# Fitting a helical minibinder to a desulfoferrodoxin domain

A phenylalanine on one of this target's strands presents its ring to two binder helices at once. Around it lie valines, tyrosines and a long loop rich in basic residues. The target is a desulfoferrodoxin ferrous iron-binding domain-containing protein from Desulfovibrionaceae, and the binder is a 63-residue helical minibinder.

Target sequence: MNSRRKFMAMSAAATAAILMPVTNAAAKKSRRYPSNVVHTRKDPGVWNKKAGSHLPQVEVKNGKAIIRTLHPMTEKHYIVRHTLVDEYGNIIGAKTFSNTDEKAVSRFKVPANSKGKKYFATSYCNKHDFWVAPVTL

Starting binder: QEESHNERYVRMFKRMLKEYGGSAEPLAIALVLLDQLIESNPKEREELEKIRDELRKKMRENR

Predicted starting complex, target first:
Amino acid sequence: MNSRRKFMAMSAAATAAILMPVTNAAAKKSRRYPSNVVHTRKDPGVWNKKAGSHLPQVEVKNGKAIIRTLHPMTEKHYIVRHTLVDEYGNIIGAKTFSNTDEKAVSRFKVPANSKGKKYFATSYCNKHDFWVAPVTL
Amino acid sequence: QEESHNERYVRMFKRMLKEYGGSAEPLAIALVLLDQLIESNPKEREELEKIRDELRKKMRENR
């Protein structure tokens, strides 16, 4: 009868206890966007091969946030809208595209007090849902 | 029968309502997108508005 406990198991238990409290997201409810409606780089859902053409890409230049979605613009398949929002859901800027626009590019003024605040760009494709990316302004 | 985009959106926003975890940022962003859907989808508008009202209520409860 191996004390089997083989107390290595005790060491393992201590390790498990450390991991469990750190990862105890079970005490917190889900922190995710609606699956398969809102896609991110970390969780592209059913569109796992489409992140490069659907995630909004943001460049900050000369006091402007420039949002690009590198996606074709055609009559039946296009980027419908960009928004730039803060972490509370306030809209900093929004642009609705026509399917005749040649590129999905938008430009918005960077707010004066943007330093240290969290922002997000959204891009809506009429076939491949909403895509959200964090933005540093 | 294939589920439409709007039917899937309704289903998945209902799922978010059921699984809401208390984190404000994903809920706030989802509400922005849901407002956009409501304005552009008259067929599902009433059901989406009901979901939005419930999510707004949950957001107020967590402030």
């Amino acid at each position: 009868m191996n004390s089997r406990r083989k107390f290595m198991a005790m060491s393992a238990a201590a390790t498990a206890a450390i991991l469990m409290p750190v990862t105890n997201a079970a005490a917190k409810k889900s922190r995710r966007y609606p699956s398969n409606v809102v896609h991110t780089r970390k969780d592209p859902g059913v569109w796992n091969k489409k992140a490069g053409s659907h995630l909004p890409q943001v460049e900050v230049k000369n006091g402007k946030a420039i949002i690009r979605t590198l996606h074709p613009m055609t009559e039946k398949h296009y980027i419908v809208r960009h928004t730039l929002v803060d972490e509370y859901g306030n809209i900093i800027g929004a642009k609705t595209f026509s399917n005749t626009d040649e590129k999905a590019v938008s430009r918005f003024k960077v707010p004066a007090n943007s330093k240290g605040k969290k922002y997000f760009a959204t891009s809506y494709c009429n076939k491949h849902d909403f895509w959200v990316a964090p933005v540093t302004l | 029968q294939e589920e439409s985009h709007n039917e899937r959106y309704v289903r998945m926003f209902k799922r978010m309502l059921k699984e809401y975890g208390g984190s404000a940022e994903p809920l706030a962003i989802a509400l922005v997108l849901l407002d956009q859907l409501i304005e552009s989808n008259p067929k599902e508008r009433e059901e989406l508005e009901k979901i939005r009202d419930e999510l707004r209520k949950k957001m107020r409860e967590n402030r």

That phenylalanine is target F130, initially met by binder Y9 on helix 1 and L33 and L37 on helix 2. Each variant below is compared with the parent, the best design up to that point. All structures and effects on binding are computed estimates, untested by experiment.

## The connecting loop and helix 2

Problem: What does G21Q/E39I do to the binder's first loop and helix 2?

Solution: The variant ranks better and becomes the parent. Binder G21 only grazes target K29, and neither Q21 nor either residue at 39 holds a steady contact. Nearby, binder Y20 now meets target R32, and binder E25 touches target E87 despite their like charges. The effect may be indirect, and neither swap can be credited alone.

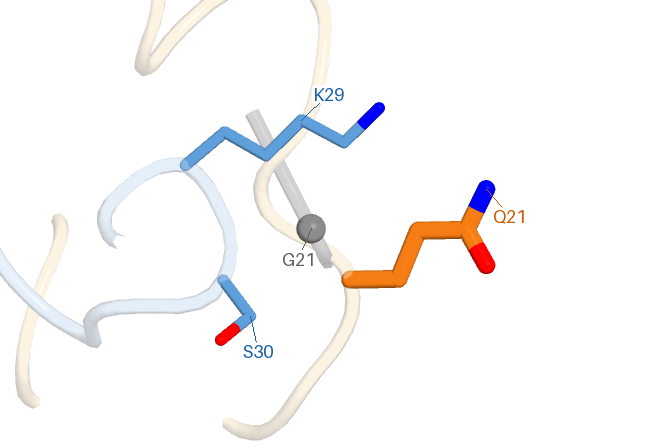
G21Q near target K29 and S30, with the old side chain gray, the new one orange and target residues blue. Each close-up shows one of several predicted models, with close polar atoms joined by dashes; the text goes by what most predictions agree on, which may be fewer bonds.

Problem: How does R15Q/E25W fare?

Solution: Predicted affinity is much lower. Binder position 15 has no steady partner before or after. E25, on helix 2, forms salt bridges with target R32 and K118, whereas W25 lies against target Y33 and P34 in a shifted pose. Losing an acid suited to these basic neighbors is a plausible cost, though the swaps are not separated.

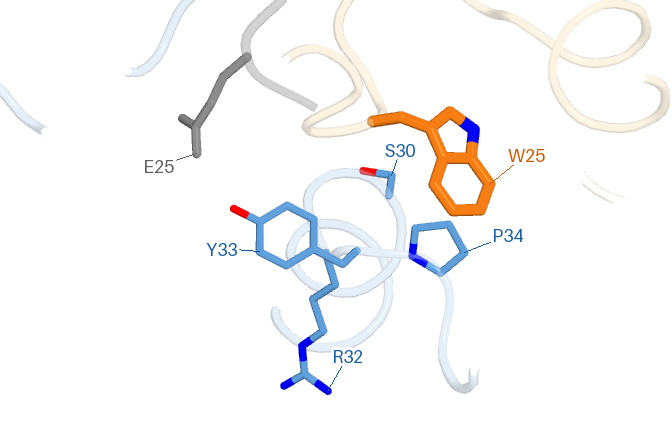
E25W with target S30, R32, Y33 and P34, the old binder overlaid on the new pose.

## Helix 1 and the loop beyond it

Problem: What follows from Y9N/E19M on helix 1?

Solution: The modelled interface deteriorates. Binder N9 keeps the hydrogen bond to target D129 but loses the tyrosine's packing against target V37 and D129, and the binder moves. Position 19 stays out of steady contact. The ring may matter beyond its hydrogen bond, although E19M could contribute.

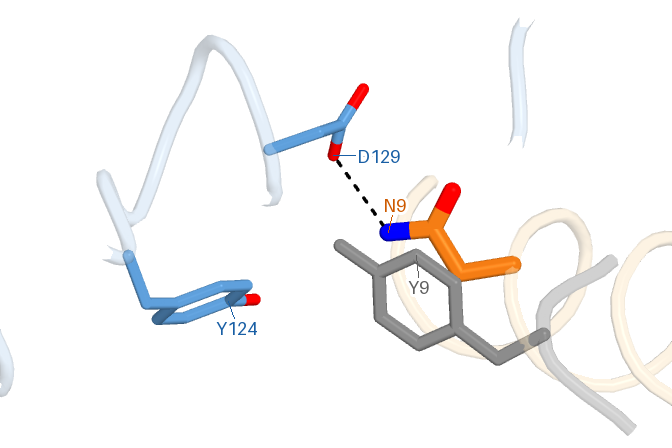
Y9N with target Y124 and D129, the old binder overlaid on the new pose.

Problem: What happens with Y20K in the binder's loop?

Solution: This swap is expected to hurt. Binder Y20 rests against target R32, while K20 finds no lasting partner, and binder E25 loses its salt bridge to target K118. A positive charge probably suits this basic stretch less than an aromatic ring does.

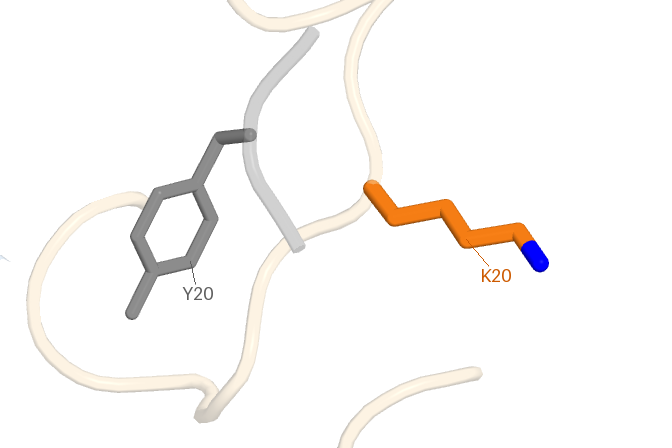
Y20K, with the old binder overlaid on the new pose and no target residue close enough to draw.

## The hydrophobic center and its edges

Problem: What comes of F13L/L33Y, with a swap on each contacting helix?

Solution: The variant ranks far worse. Binder L13 loses the phenylalanine's contact with target P34. At binder position 33, leucine touches target V38, T122 and F130, while tyrosine touches Y124 and F130. The binder shifts and its R8 loses the salt bridge to target D129. Either the smaller residue at 13 or the hydroxyl at 33 could be responsible.

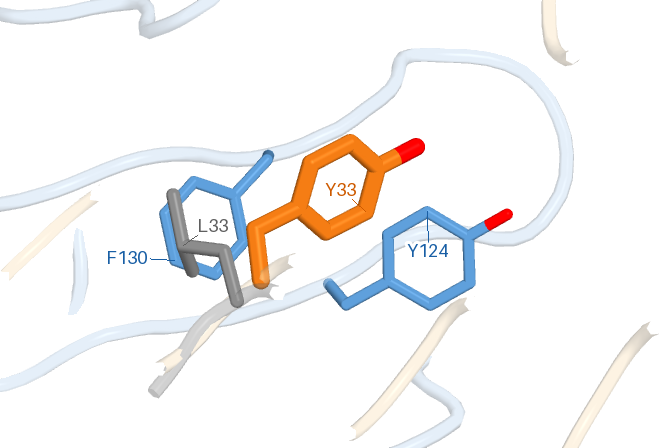
L33Y with target Y124 and F130, the old binder overlaid on the new pose.

Problem: How does helix 2 respond to L37Q?

Solution: This variant is expected to be a much weaker binder. Binder L37 sits against target F130. Q37 instead hydrogen-bonds to target Y124, and the binder repositions. The new polar bond apparently cannot replace leucine's nonpolar fit against the ring.

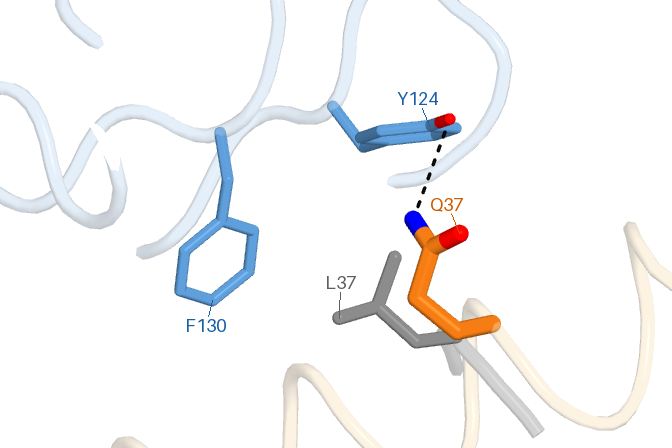
L37Q with target Y124 and F130.

Problem: And what of P26E/L37F, also on helix 2?

Solution: The modelled interface deteriorates sharply. Binder E26 keeps proline's contacts with target R32 and Y33, but F37 only brushes target F130. Hydrophobicity alone may be insufficient at 37, and losing proline may alter the start of the helix. The pair leaves both explanations open.

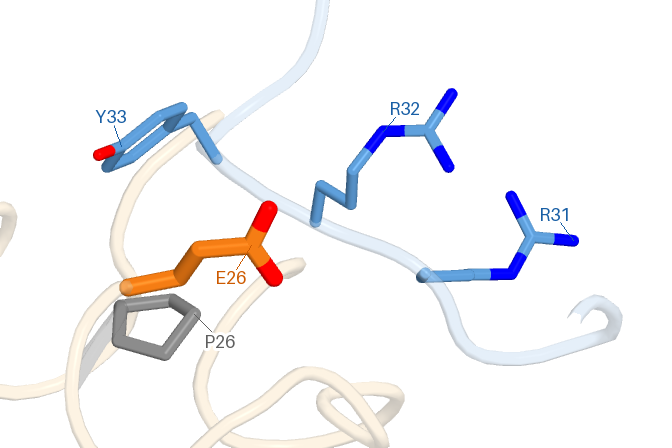
P26E with target R31, R32 and Y33.

## Helix 1 along target N36, V37 and D129

Problem: What is the effect of R8L/R15Y?

Solution: Predicted affinity falls steeply. Binder R8 makes a salt bridge with target D129 and a hydrogen bond to the backbone of target N36, and leucine can do neither. Binder Y15 gains contact with target P34 and a bond to the R31 backbone as the pose changes. Those gains seemingly fail to compensate, though neither swap is isolated.

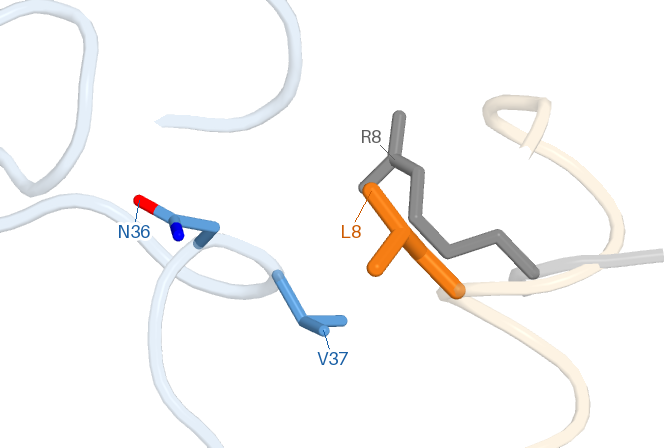
R8L with target N36 and V37, the old binder overlaid on the new pose.

Problem: What does H5F do near the start of helix 1?

Solution: It ranks far worse. Binder H5 lies at the fringe of target N126, K127 and D129, and F5 is similarly loose beside Y124 and D129. The binder shifts, losing its R8 bond to target N36. Such light contacts hardly explain the size of the drop, but this polar patch may disfavor a nonpolar ring.

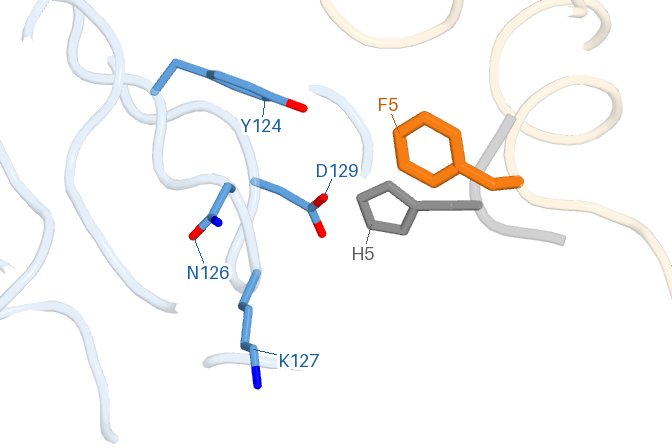
H5F with target Y124, N126, K127 and D129.

Problem: Where does M12V leave helix 1?

Solution: Predicted affinity is lower. Binder M12 touches target S35 and V37, while V12 touches P34 and V37. Methionine's longer, flexible chain may fit this loop better, and valine is also less favorable in a helix.

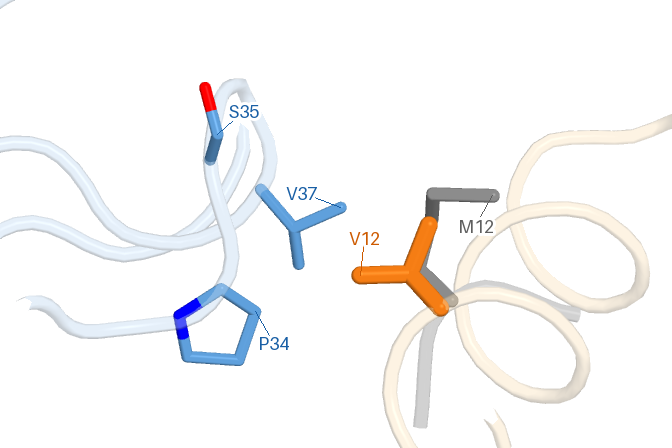
M12V with target P34, S35 and V37, the old binder overlaid on the new pose.

## Helix 2 over the strands

Problem: How does L33F compare with the parent?

Solution: The modelled interface improves, and this variant becomes the parent. Binder F33 keeps leucine's contacts with target V38, T122 and F130 and adds Y124. As the binder settles differently, its F13 reaches target V37 and F130 and its H5 bonds to the target N126 backbone, though its R8 lets go of N36. A nonpolar ring seems to fill this aromatic patch well, so the F13L/L33Y result is unlikely to reflect bulk at 33 alone.

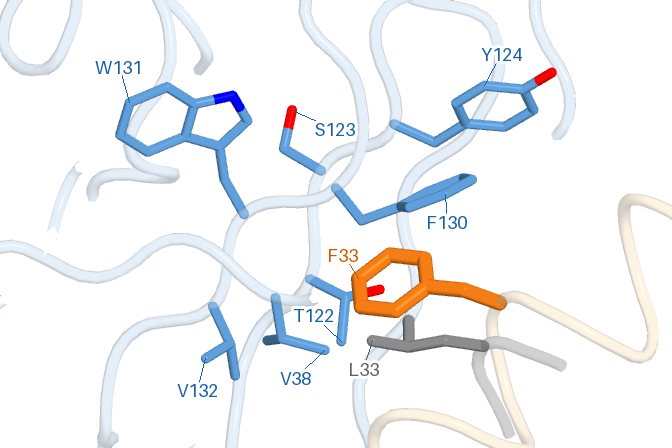
L33F among target V38, T122, Y124, F130 and V132.

## Along the target's basic loop

Problem: What about S23D/R63Q, in the binder's first loop and at its C-terminus?

Solution: The pair is expected to hurt. Binder S23 touches target K29 and hydrogen-bonds to the S30 backbone, including through its own backbone. D23 merely skims target S30 and R31, and position 63 has no steady contact either way. Local fit may matter more here than an opposite charge, although R63Q is not ruled out.

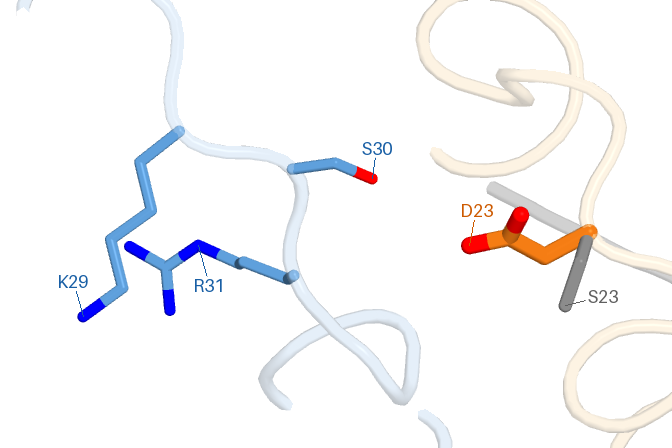
S23D with target K29, S30 and R31.

Problem: What happens with P26V near the start of helix 2?

Solution: A much weaker binder is predicted. Valine touches the same target residues as proline, R31, R32 and Y33, so local contacts do not explain it. Farther off, binder F13 loses target F130 and binder M16 loses target V37. Proline's constrained backbone may help position the helices, which would also fit P26E/L37F.

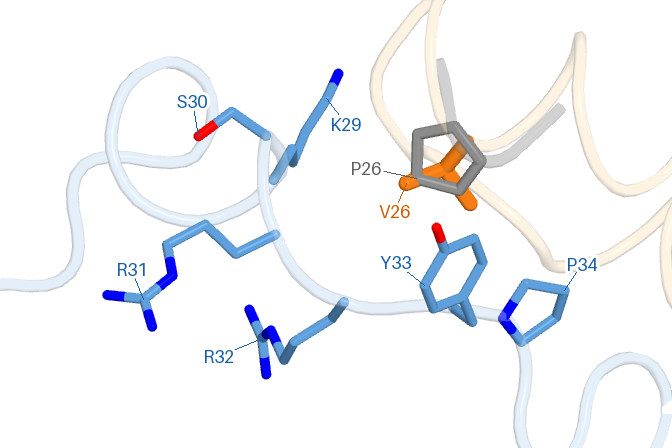
P26V beside the target loop from K29 to P34.

Problem: What does M12G do on helix 1?

Solution: It ranks worse. Binder M12 leans on target V37, whereas glycine scarcely reaches P34 or V37. The binder shifts, regaining its R8 bond to target N36 but losing its F13 contact with target F130. As with valine, shorter reach and poorer helix propensity are plausible causes.

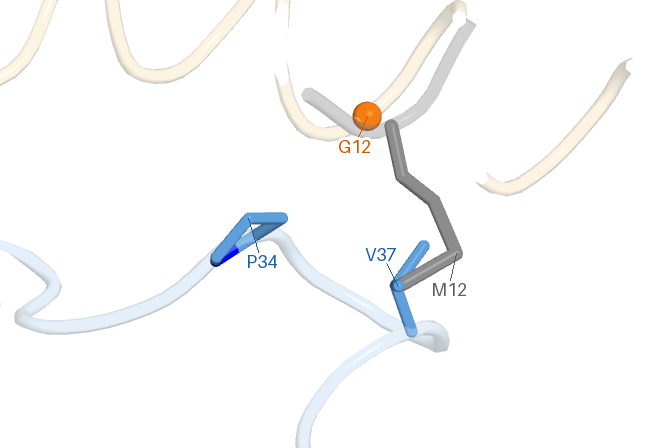
M12G with target P34 and V37, the old binder overlaid on the new pose.

## Around target F120 and Y88

Problem: How does S23D/I29V fare?

Solution: Predicted affinity is far lower. Binder D23 again loses serine's hold on target K29 and S30. On helix 2, V29 keeps isoleucine's partners, target Y33, F120 and V132. The drop exceeds that of S23D/R63Q, hinting that the shorter valine fills this hydrophobic spot less well.

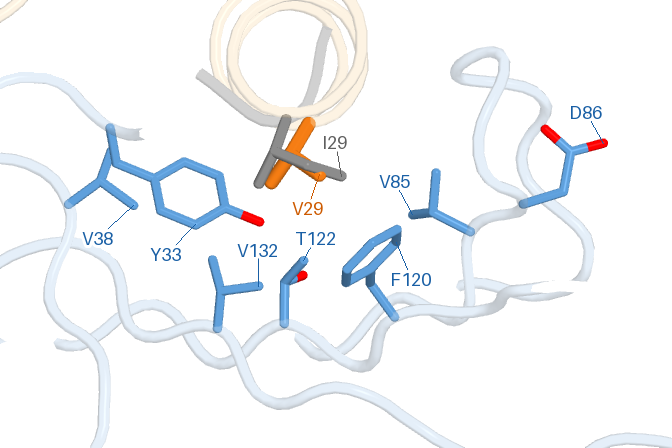
I29V among target Y33, V38, V85, F120 and V132.

Problem: What changes with Y20H/I29V?

Solution: The modelled interface deteriorates greatly. In this parent, binder Y20 hydrogen-bonds to the backbone of target R32 and rests on target P34, while H20 hardly reaches R32. Binder V29 again keeps its partners, but the pose moves. Both swaps shorten a contacting side chain, and their effects cannot be separated.

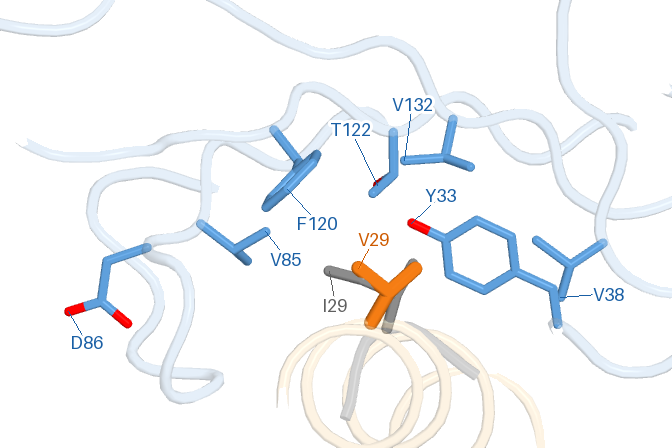
I29V with target Y33, F120, T122 and V132.

Problem: What does A28S do on helix 2?

Solution: The ranking is essentially unchanged, and the parent stays. Binder A28 touches target Y88, while serine sits loosely by target E87, Y88 and G89. This edge appears to tolerate either small residue.

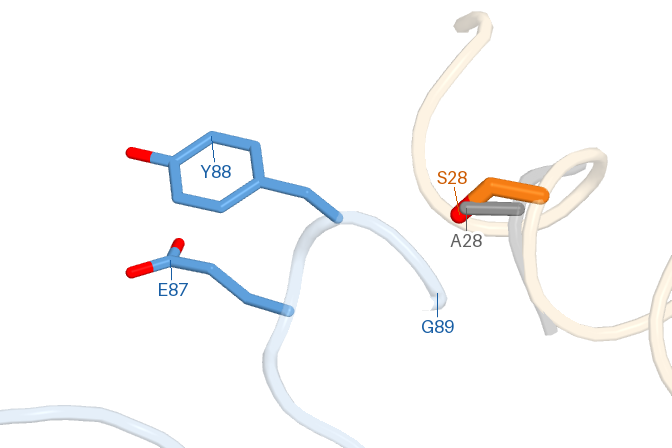
A28S with target E87, Y88 and G89.

## What the target wants

The best design carries G21Q/L33F/E39I. It ranks far better than the start, and its interface is predicted with confidence.

Final binder: QEESHNERYVRMFKRMLKEYQGSAEPLAIALVFLDQLIISNPKEREELEKIRDELRKKMRENR

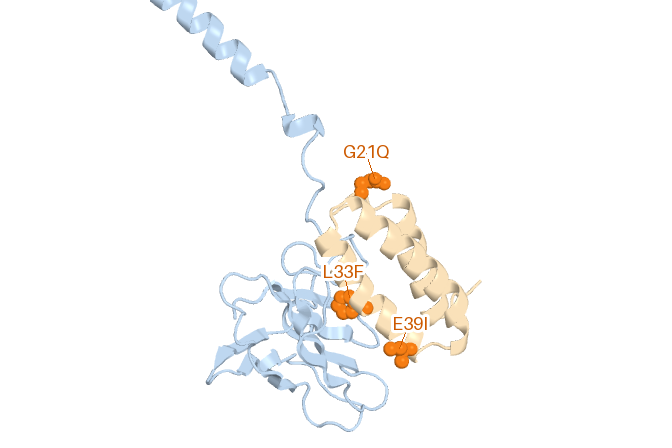
The final complex, with the target pale blue, the binder pale orange and side chains that differ from the start as orange spheres.

The predictions favor a closely fitted nonpolar center: phenylalanine at binder position 33 against target V38, T122, Y124 and F130, leucine at 37 against F130, and methionine at 12 against V37. Paired swaps suggest, less firmly, keeping binder F13 near target V37 and F130, and binder I29 against target Y33, F120 and V132.

At the rim, the models favor binder H5, R8 and Y9 for hydrogen bonds and charge pairing around target N126 and D129. Along the target's basic loop they favor binder Y20, S23 and P26, with an acidic E25 reaching target K118. The evidence for positions 8, 9, 23 and 25 also comes only from paired swaps. Position 28 accepts alanine or serine, and Q21 and I39 are supported only together.

The predictions argue against shortening the hydrophobic contacts, replacing P26, or placing glutamine at 37, lysine at 20 or phenylalanine at 5.